Minibinder variants against a bleomycin resistance protein

Target, the bleomycin resistance protein from Alphaproteobacteria: MKLTALIPMLSVSDLKRSIAFYRDRLGFHVINVFGEPEPKWCMIGRDNIKLMLNEPPREEMDTLPLHAKNFQVYYFYPDDVAALHAAWKDDDLAVTDLRVTAYGMKEFELRDPDGYWLWFGQESSEPPTVHE

Starting minibinder, 85 residues: SSEEYDDLPMRTEASEDDDYYYLTLRVNKAKQGDLSVDEQIPPMYFPAYYHGGASLESLAKAELSEEDDPEKNFLYVILTVKKAR

Predicted starting complex, target first:
């Protein structure tokens, strides 16, 4: 027996803004939407990754713990983290510096429009990047 | 409906009559590619509950059916939910 998929659902404060970010900046595509006249829920995908985005009513969104978003990290494994970093930096996306960690990953991070951490990492045999 | 989303592989729409709530997944077979219809059905229940007003009790009794439209190359997957009275 095996689990065959995991599809996270992120609460977002403005679905239209989040779709634009994931689609136009991160290369996701929109698979499915729900809501009239404006969508309030969607599924997006890139490669074999799928996410759901849900816009709760403003009142419910305002009661969500802000710090909970800082504790969640979505870790992605690109097949070429350096090329991805360079492409997104050239597109003026607010990515952190590409670095090699003490645990052997070359990685960088960015936040989505609601503050969710998106981390991108690939195994590396390079020495860890030295910081002061 | 928004024109921005008219050309998607799938679209989920709500409708109702006096007795039933309907949530319809429209699959555009020309755009579907490798996307699984079965992976879309459980997520479809969330917008029915959260945004569409269906109760958990009525969703537990919902009926699932399919309708094919080969002329338009669409598949419709329909969740039919009896309204609570």
């Amino acid at each position: 027996m095996k689990l065959t998929a995991l599809i996270p659902m992120l609460s977002v404060s403005d679905l239209k803004r989040s779709i634009a970010f994931y689609r136009d900046r991160l290369g996701f595509h929109v698979i499915n939407v729900f809501g009239e006249p404006e969508p309030k829920w969607c599924m997006i995908g890139r490669d074999n990754i799928k996410l759901m985005l849900n816009e709760p009513p403003r009142e419910e969104m305002d009661t969500l713990p802000l710090h909970a978003k800082n504790f969640q990290v979505y870790y992605f494994y690109p097949d070429d983290v350096a090329a991805l970093h360079a492409a997104w930096k050239d597109d003026d996306l607010a990515v952190t510096d590409l670095r090699v960690t003490a645990y052997g990953m070359k990685e960088f991070e960015l936040r989505d429009p609601d503050g969710y951490w998106l981390w991108f990492g690939q195994e590396s045999s390079e020495p860890p990047t030295v910081h002061e | 409906s928004s024109e921005e989303y008219d050309d998607l592989p799938m679209r989920t729409e709500a409708s109702e009559d006096d007795d039933y709530y309907y949530l319809t997944l429209r699959v555009n077979k020309a755009k579907q590619g490798d996307l699984s219809v079965d992976e879309q059905i459980p997520p479809m229940y969330f917008p029915a509950y959260y945004h569409g007003g269906a109760s958990l009790e009525s969703l537990a009794k919902a009926e699932l059916s399919e309708e094919d439209d080969p002329e338009k190359n669409f598949l419709y997957v329909i969740l039919t939910v009896k309204k609570a009275r």

The site lay mostly on the target's β-strands. The binder's first strand paired with target Ile31 and Val33 through backbone hydrogen bonds, while its N-terminal loop reached target Ile19, Arg23 and Val30. Its first helix covered target Met9, Phe34, Trp41, Met43 and Met52, a hydrophobic surface bordered by Lys50, Asn54 and Glu60. All structures and binding outcomes here were predictions, with no measured affinities behind them.

1. Phe46→Trp enlarged a binder helix residue that rested against target Met9, Trp41 and Asn54. Carrying this change, the binder was predicted to bind more weakly than the running best, then the starting design. The variant could not be placed reliably on the target, so crowding by the larger indole ring was only a possible explanation.

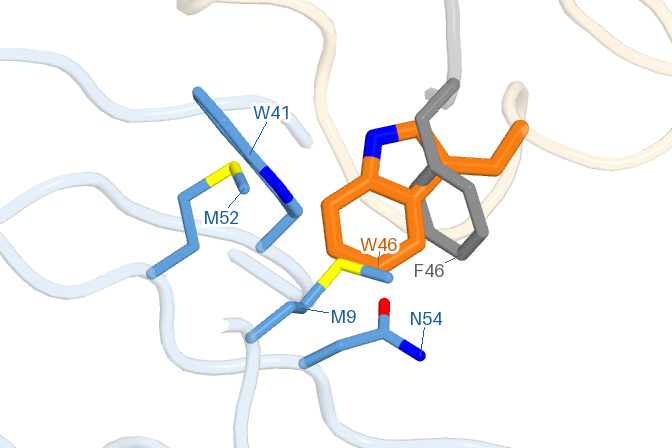
Phe46→Trp laid onto the earlier design's pose, with the old side chain in gray, the new one in orange and target Met9, Trp41, Met52 and Asn54 in blue. The close-ups each come from a single predicted structure, whose polar contacts are dashed; the text goes by what most predictions agree on, which may be fewer bonds.

2. Pro9→Lys replaced the loop residue just before the binder's first strand, where proline touched target Ile31. Against the running best, the change lost heavily on predicted binding. No dependable arrangement of the complex emerged. Proline restricts the backbone and may have held the strand ready for pairing, which a flexible, charged lysine would do less well.

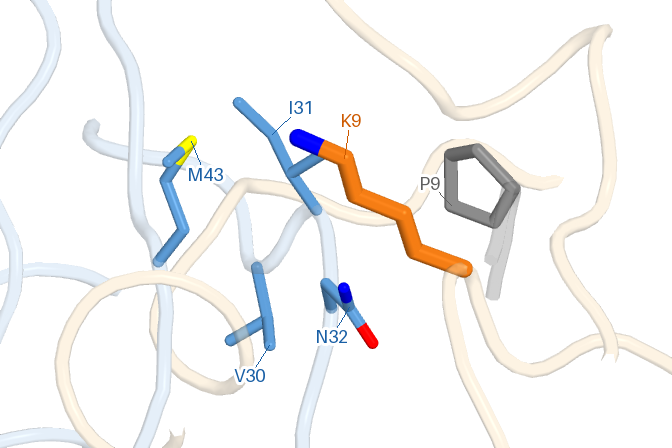
Pro9→Lys laid onto the earlier design's pose, beside target Val30, Ile31, Asn32 and Met43.

3. Glu39→Trp put a large aromatic group where the binder helix had made a salt bridge with target Lys50. The computed result was a large regression from the running best. The binder's position became uncertain, plausibly because tryptophan removed the charge pairing and added bulk at the same time.

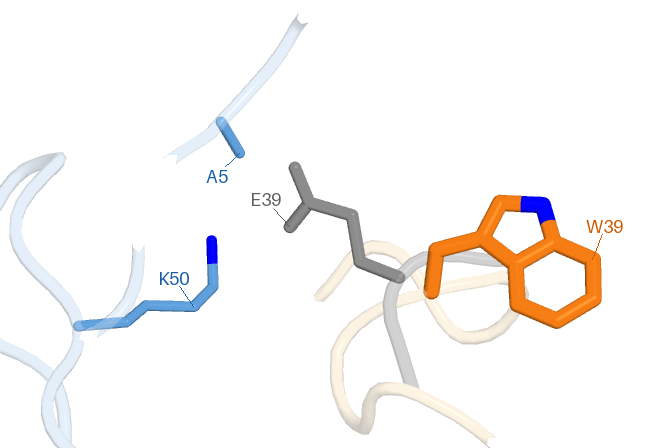
Glu39→Trp with target Ala5 and Lys50.

4. Gly52→Leu added a side chain at a binder helix position that had no consistent target contact. Carrying it, the binder was predicted to be much stronger than the running best, and the change was carried forward. Leu52 settled against target Phe34, which binder Leu23 no longer touched. Binder Phe46 exchanged target Trp41 and Asn54 for Met52, binder Tyr50 reached target Met9, and binder His51 hydrogen-bonded to the backbone of target Lys40. Leucine probably helped by covering the aromatic ring, and may also have steadied the helix, as it favors that shape more than glycine does.

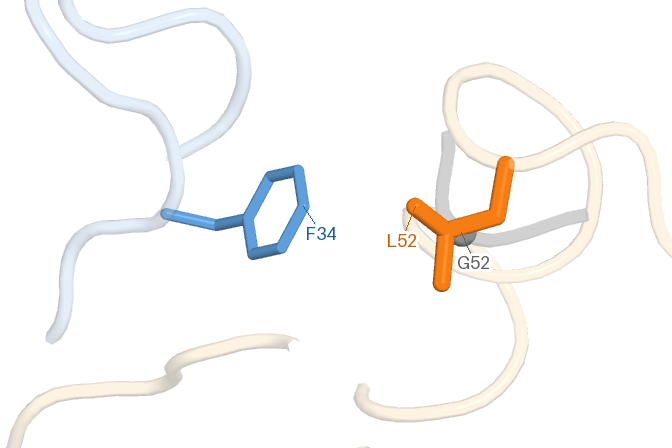
Gly52→Leu with target Phe34.

5. Gln40→Asn shortened a binder helix residue that only grazed target Ile31, Asn32 and Met43. Against the running best, it was expected to lose on binding by a wide margin. The complex was too uncertain to yield contacts, and glutamine's light touch did not explain so large an effect. Asparagine's shorter reach and poorer fit to helices may have contributed.

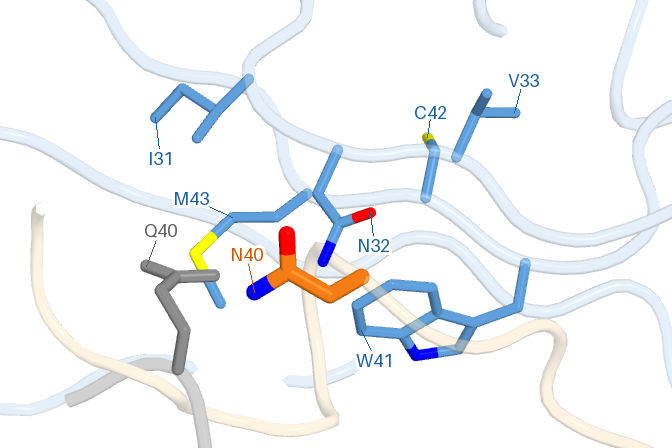
Gln40→Asn laid onto the earlier design's pose, near target Ile31, Asn32, Trp41 and Met43.

6. Phe46→Trp was made in the binder containing Leu52, where the phenylalanine lay against target Met9 and Met52. The prediction was a regression from the running best. Trp46 kept target Met9 but lost Met52, suggesting that the wider ring could not settle into this surface in the same way.

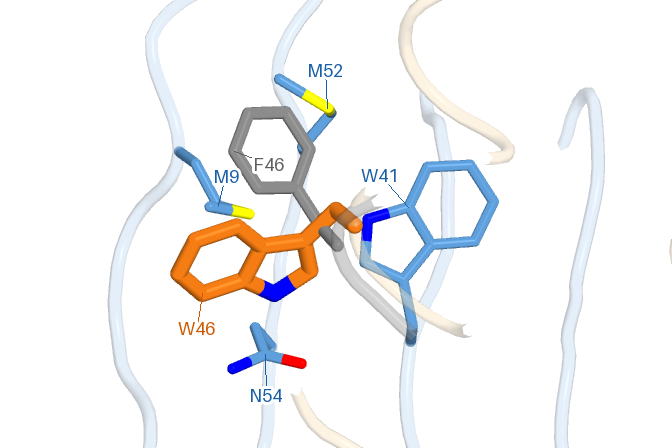
Phe46→Trp with target Met9, Trp41, Met52 and Asn54.

7. Leu8→Asn placed an amide in the binder's N-terminal loop, where leucine had leaned on target Val30 and Val33. With this change, the binder was modelled as much weaker than the running best. It had no well-defined placement on the target. The likely cost was hydrophobic packing, since valine side chains offer asparagine no hydrogen bonds to replace those it makes with water.

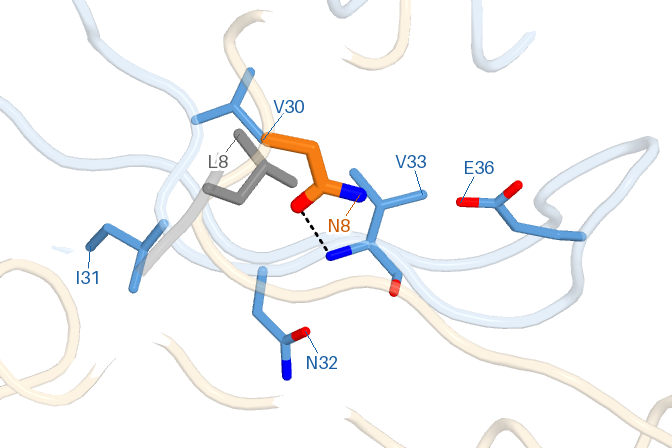
Leu8→Asn with target Val30, Ile31, Asn32 and Val33.

8. Gln40→Tyr introduced a phenol ring where the binder helix had brushed target Ile31, Asn32 and Met43. Against the running best, it lost on computed binding. Tyr40 contacted target Ile31, Met43 and Lys50 and hydrogen-bonded to that lysine, but binder Leu35 came away from target Ile31. The ring may have gained its contacts at the expense of the surrounding fit.

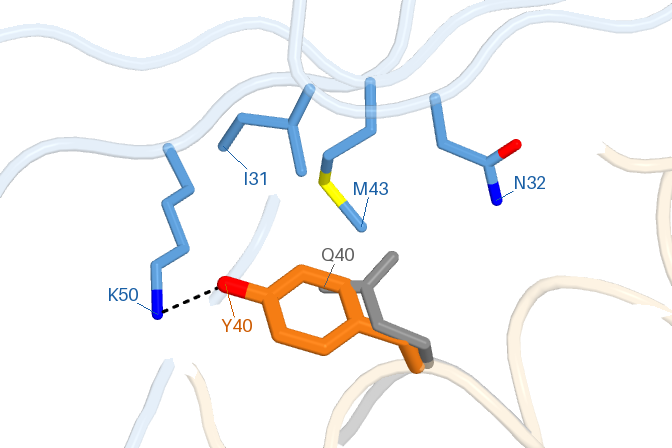
Gln40→Tyr with target Ile31, Asn32, Met43 and Lys50.

9. Tyr50→Phe removed the hydroxyl from a binder helix residue touching target Met9, Asn54 and Glu60. The predicted outcome was a steep regression from the running best. No trustworthy contacts could be read from the variant. Tyr50 had hydrogen-bonded to target Glu60 in the starting design, so this polar border may have needed the hydroxyl, although that bond was not evident in the running best.

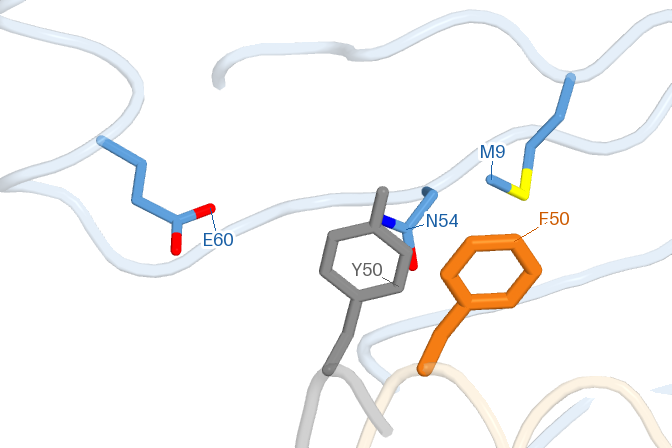
Tyr50→Phe with target Met9, Asn54 and Glu60.

10. Leu52→Tyr exchanged the binder's aliphatic contact with target Phe34 for an aromatic side chain. Carrying it, the binder was expected to be far weaker than the running best. Tyr52 found no lasting contact. Binder Leu23 returned to target Phe34 and binder Gln40 hydrogen-bonded to target Asn32, but binder Pro43, Pro47 and Tyr50 lost target Met43, Trp41 and Met9, respectively. The longer, rigid side chain probably did not fit the space leucine had filled, disturbing the helix's packing.

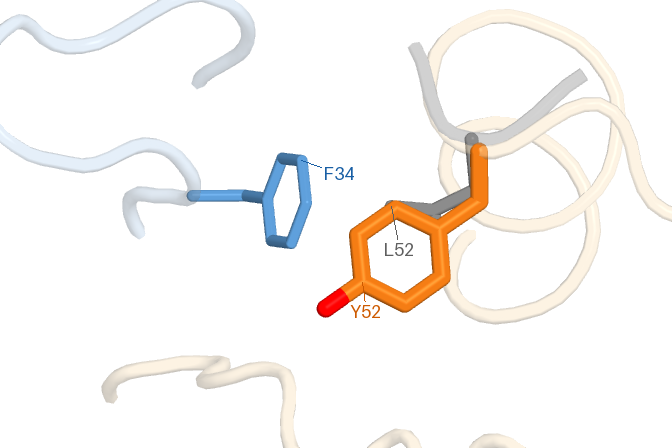
Leu52→Tyr with target Phe34.

11. Phe46→Gln put a polar group where the binder's ring had met target Met9 and Met52. Against the running best, the change lost heavily on modelled binding. How the variant sat on the target was unresolved. A flexible amide was presumably a poor substitute for a flat, nonpolar face against the methionines.

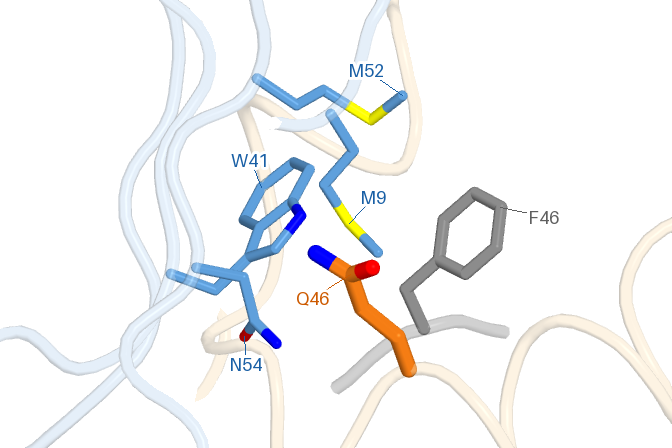
Phe46→Gln laid onto the earlier design's pose, among target Met9, Trp41, Met52 and Asn54.

12. Arg11→Val altered the binder's first strand, where arginine lay along target Val33 and formed a salt bridge with target Glu36. The computed outcome was a large step back from the running best. The variant had no reliable bound position. Valine generally suits strands, but that preference apparently could not make up for arginine's reach and positive charge.

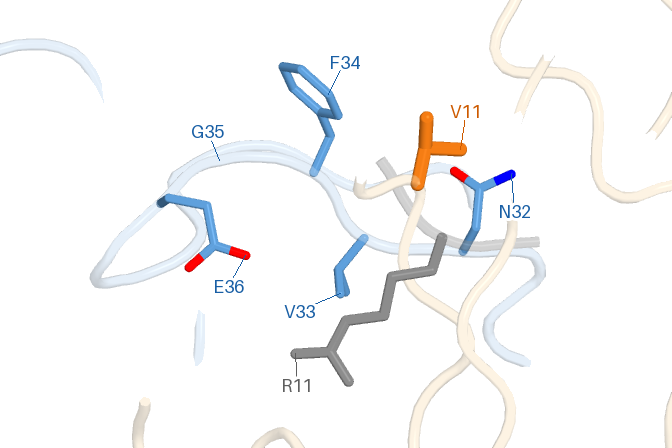
Arg11→Val with the target stretch from Asn32 to Glu36.

13. Gln40→Trp placed an indole at the binder helix position that lightly touched target Ile31, Asn32 and Met43. With it, the binder was predicted to be much weaker than the running best. Trp40 held no consistent contact. Binder Leu8 and Glu39 gained packing against target Asn32 and Lys50, respectively, while binder Pro43 lost target Met52. As with tyrosine, bulk here seemed to unsettle neighboring contacts.

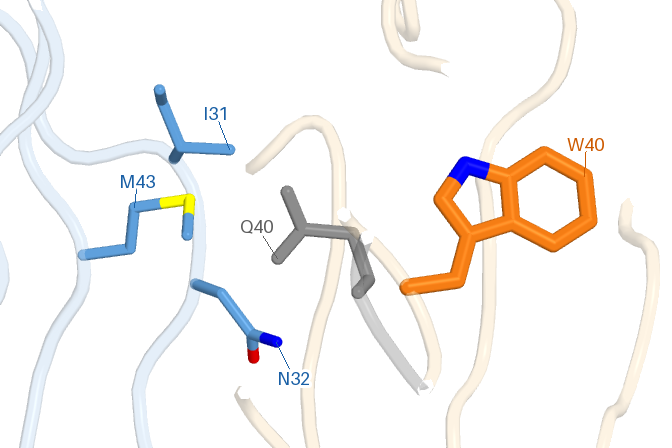
Gln40→Trp with target Ile31, Asn32 and Met43.

14. Pro47→Leu replaced a binder helix residue that sat against target Phe34 and Trp41. Against the running best, it won on predicted binding and was carried forward alongside Leu52. Leu47 kept both aromatic partners. Binder Gln40 hydrogen-bonded to target Asn32, and binder Phe46 moved from target Met52 to Trp41. Binder Pro43 and Tyr50 lost target Met43 and Met9, respectively, and binder Glu13 came close to the like-charged target Glu36. These mixed shifts did not clearly explain the gain. Leucine may have fitted the rings better or regularized the helix by supplying the backbone NH that proline lacks.

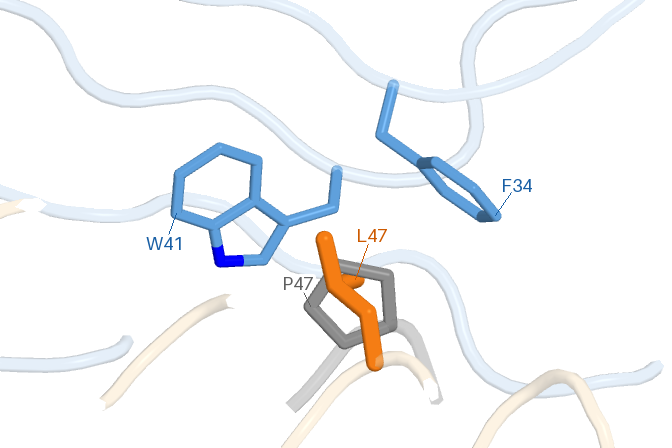
Pro47→Leu with target Phe34 and Trp41.

15. Ser2→Tyr enlarged a residue near the binder's N-terminus that had only skimmed target Glu36. The prediction showed essentially no difference from the running best, so serine stayed. Tyr2 lay along the target loop from Gly35 to Pro39 and hydrogen-bonded to the Gly35 backbone, while binder Arg11 lost its packing against target Val33. That loss, or the cost of ordering a flexible terminus, may have offset the new contacts.

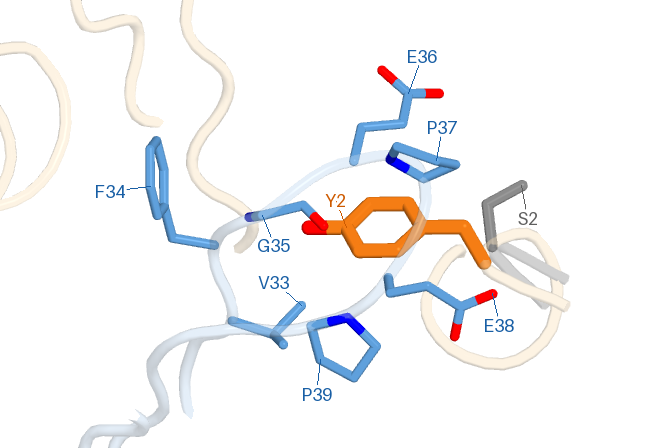
Ser2→Tyr with the target stretch from Val33 to Pro39.

16. Phe46→Val shrank the binder helix residue that now contacted target Met9, Trp41 and Asn54. Carrying this change, the binder was computed to be weaker than the running best. Val46 reached only target Met9. Together with the tryptophan and glutamine variants, this suggested that the position depended on phenylalanine's size and shape as well as its hydrophobicity.

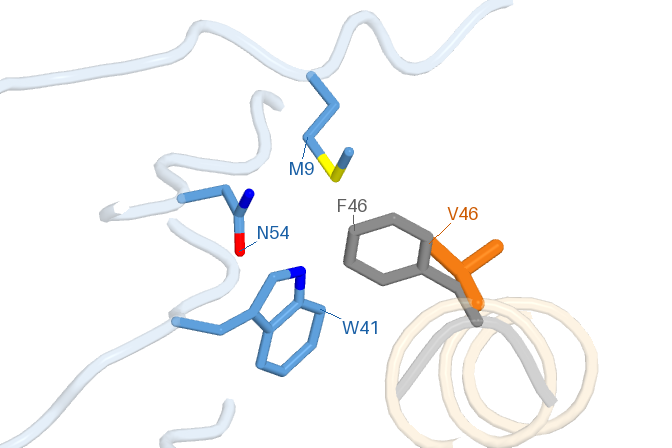
Phe46→Val with target Met9, Trp41 and Asn54.

17. Glu4→Arg reversed the charge of a binder loop residue that formed a salt bridge with target Arg23. Against the running best, it roughly tied on predicted binding and was not kept. Arg4 made no stable target contact. The original bridge probably contributed little, as is common for charge pairs exposed to water.

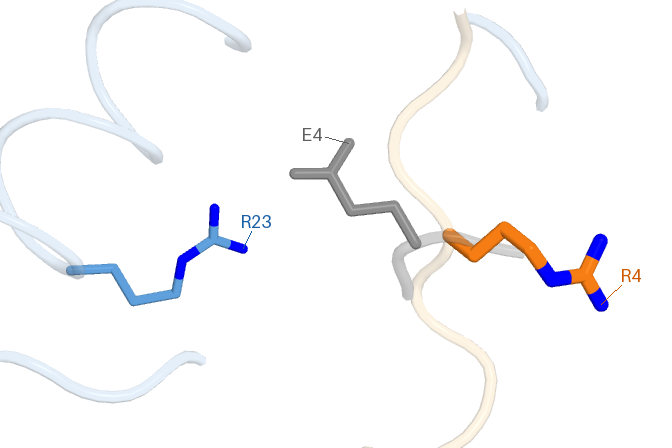
Glu4→Arg with target Arg23.

The best design overall was variant 14, carrying Gly52→Leu and Pro47→Leu. It was predicted to bind far better than the starting design, and its interface was modelled with confidence.

Final sequence: SSEEYDDLPMRTEASEDDDYYYLTLRVNKAKQGDLSVDEQIPPMYFLAYYHLGASLESLAKAELSEEDDPEKNFLYVILTVKKAR

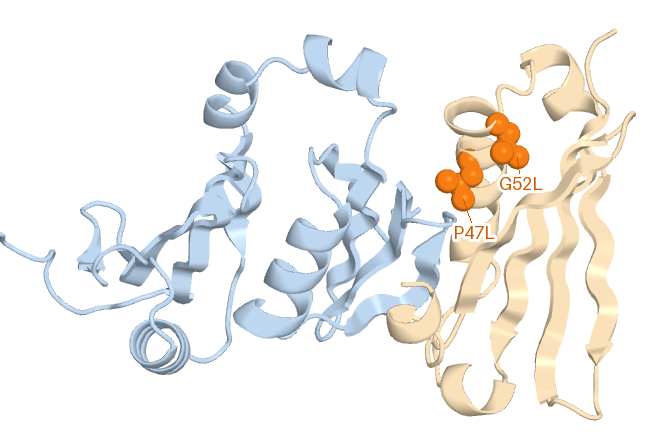
The whole final complex, with the target in pale blue, the binder in pale orange and the changed side chains, Leu47 and Leu52, as orange spheres.

The predictions favored a binder that paired a strand with target Ile31 to Val33, through binder Met10 and Thr12, and laid a hydrophobic helix face beside it. Both gains placed leucine against target Phe34, at binder positions 47 and 52, whereas tyrosine at 52 was strongly disfavored. Binder position 46 did best with phenylalanine against target Met9 and its neighbors. In the binder loop, Leu8 and Pro9 were preferred to the polar replacements tried.

Among the polar positions, the predictions favored binder Arg11 opposite target Glu36, binder Glu39 opposite target Lys50, the hydroxyl of binder Tyr50 near target Glu60, and binder Gln40 near target Asn32. Binder positions 2 and 4 tolerated the changes tried without benefit. The changes to avoid for predicted binding were removing the charges at 11 and 39 or the hydroxyl at 50, shortening or enlarging Gln40, and making the side chain at 46 bulkier, smaller or polar.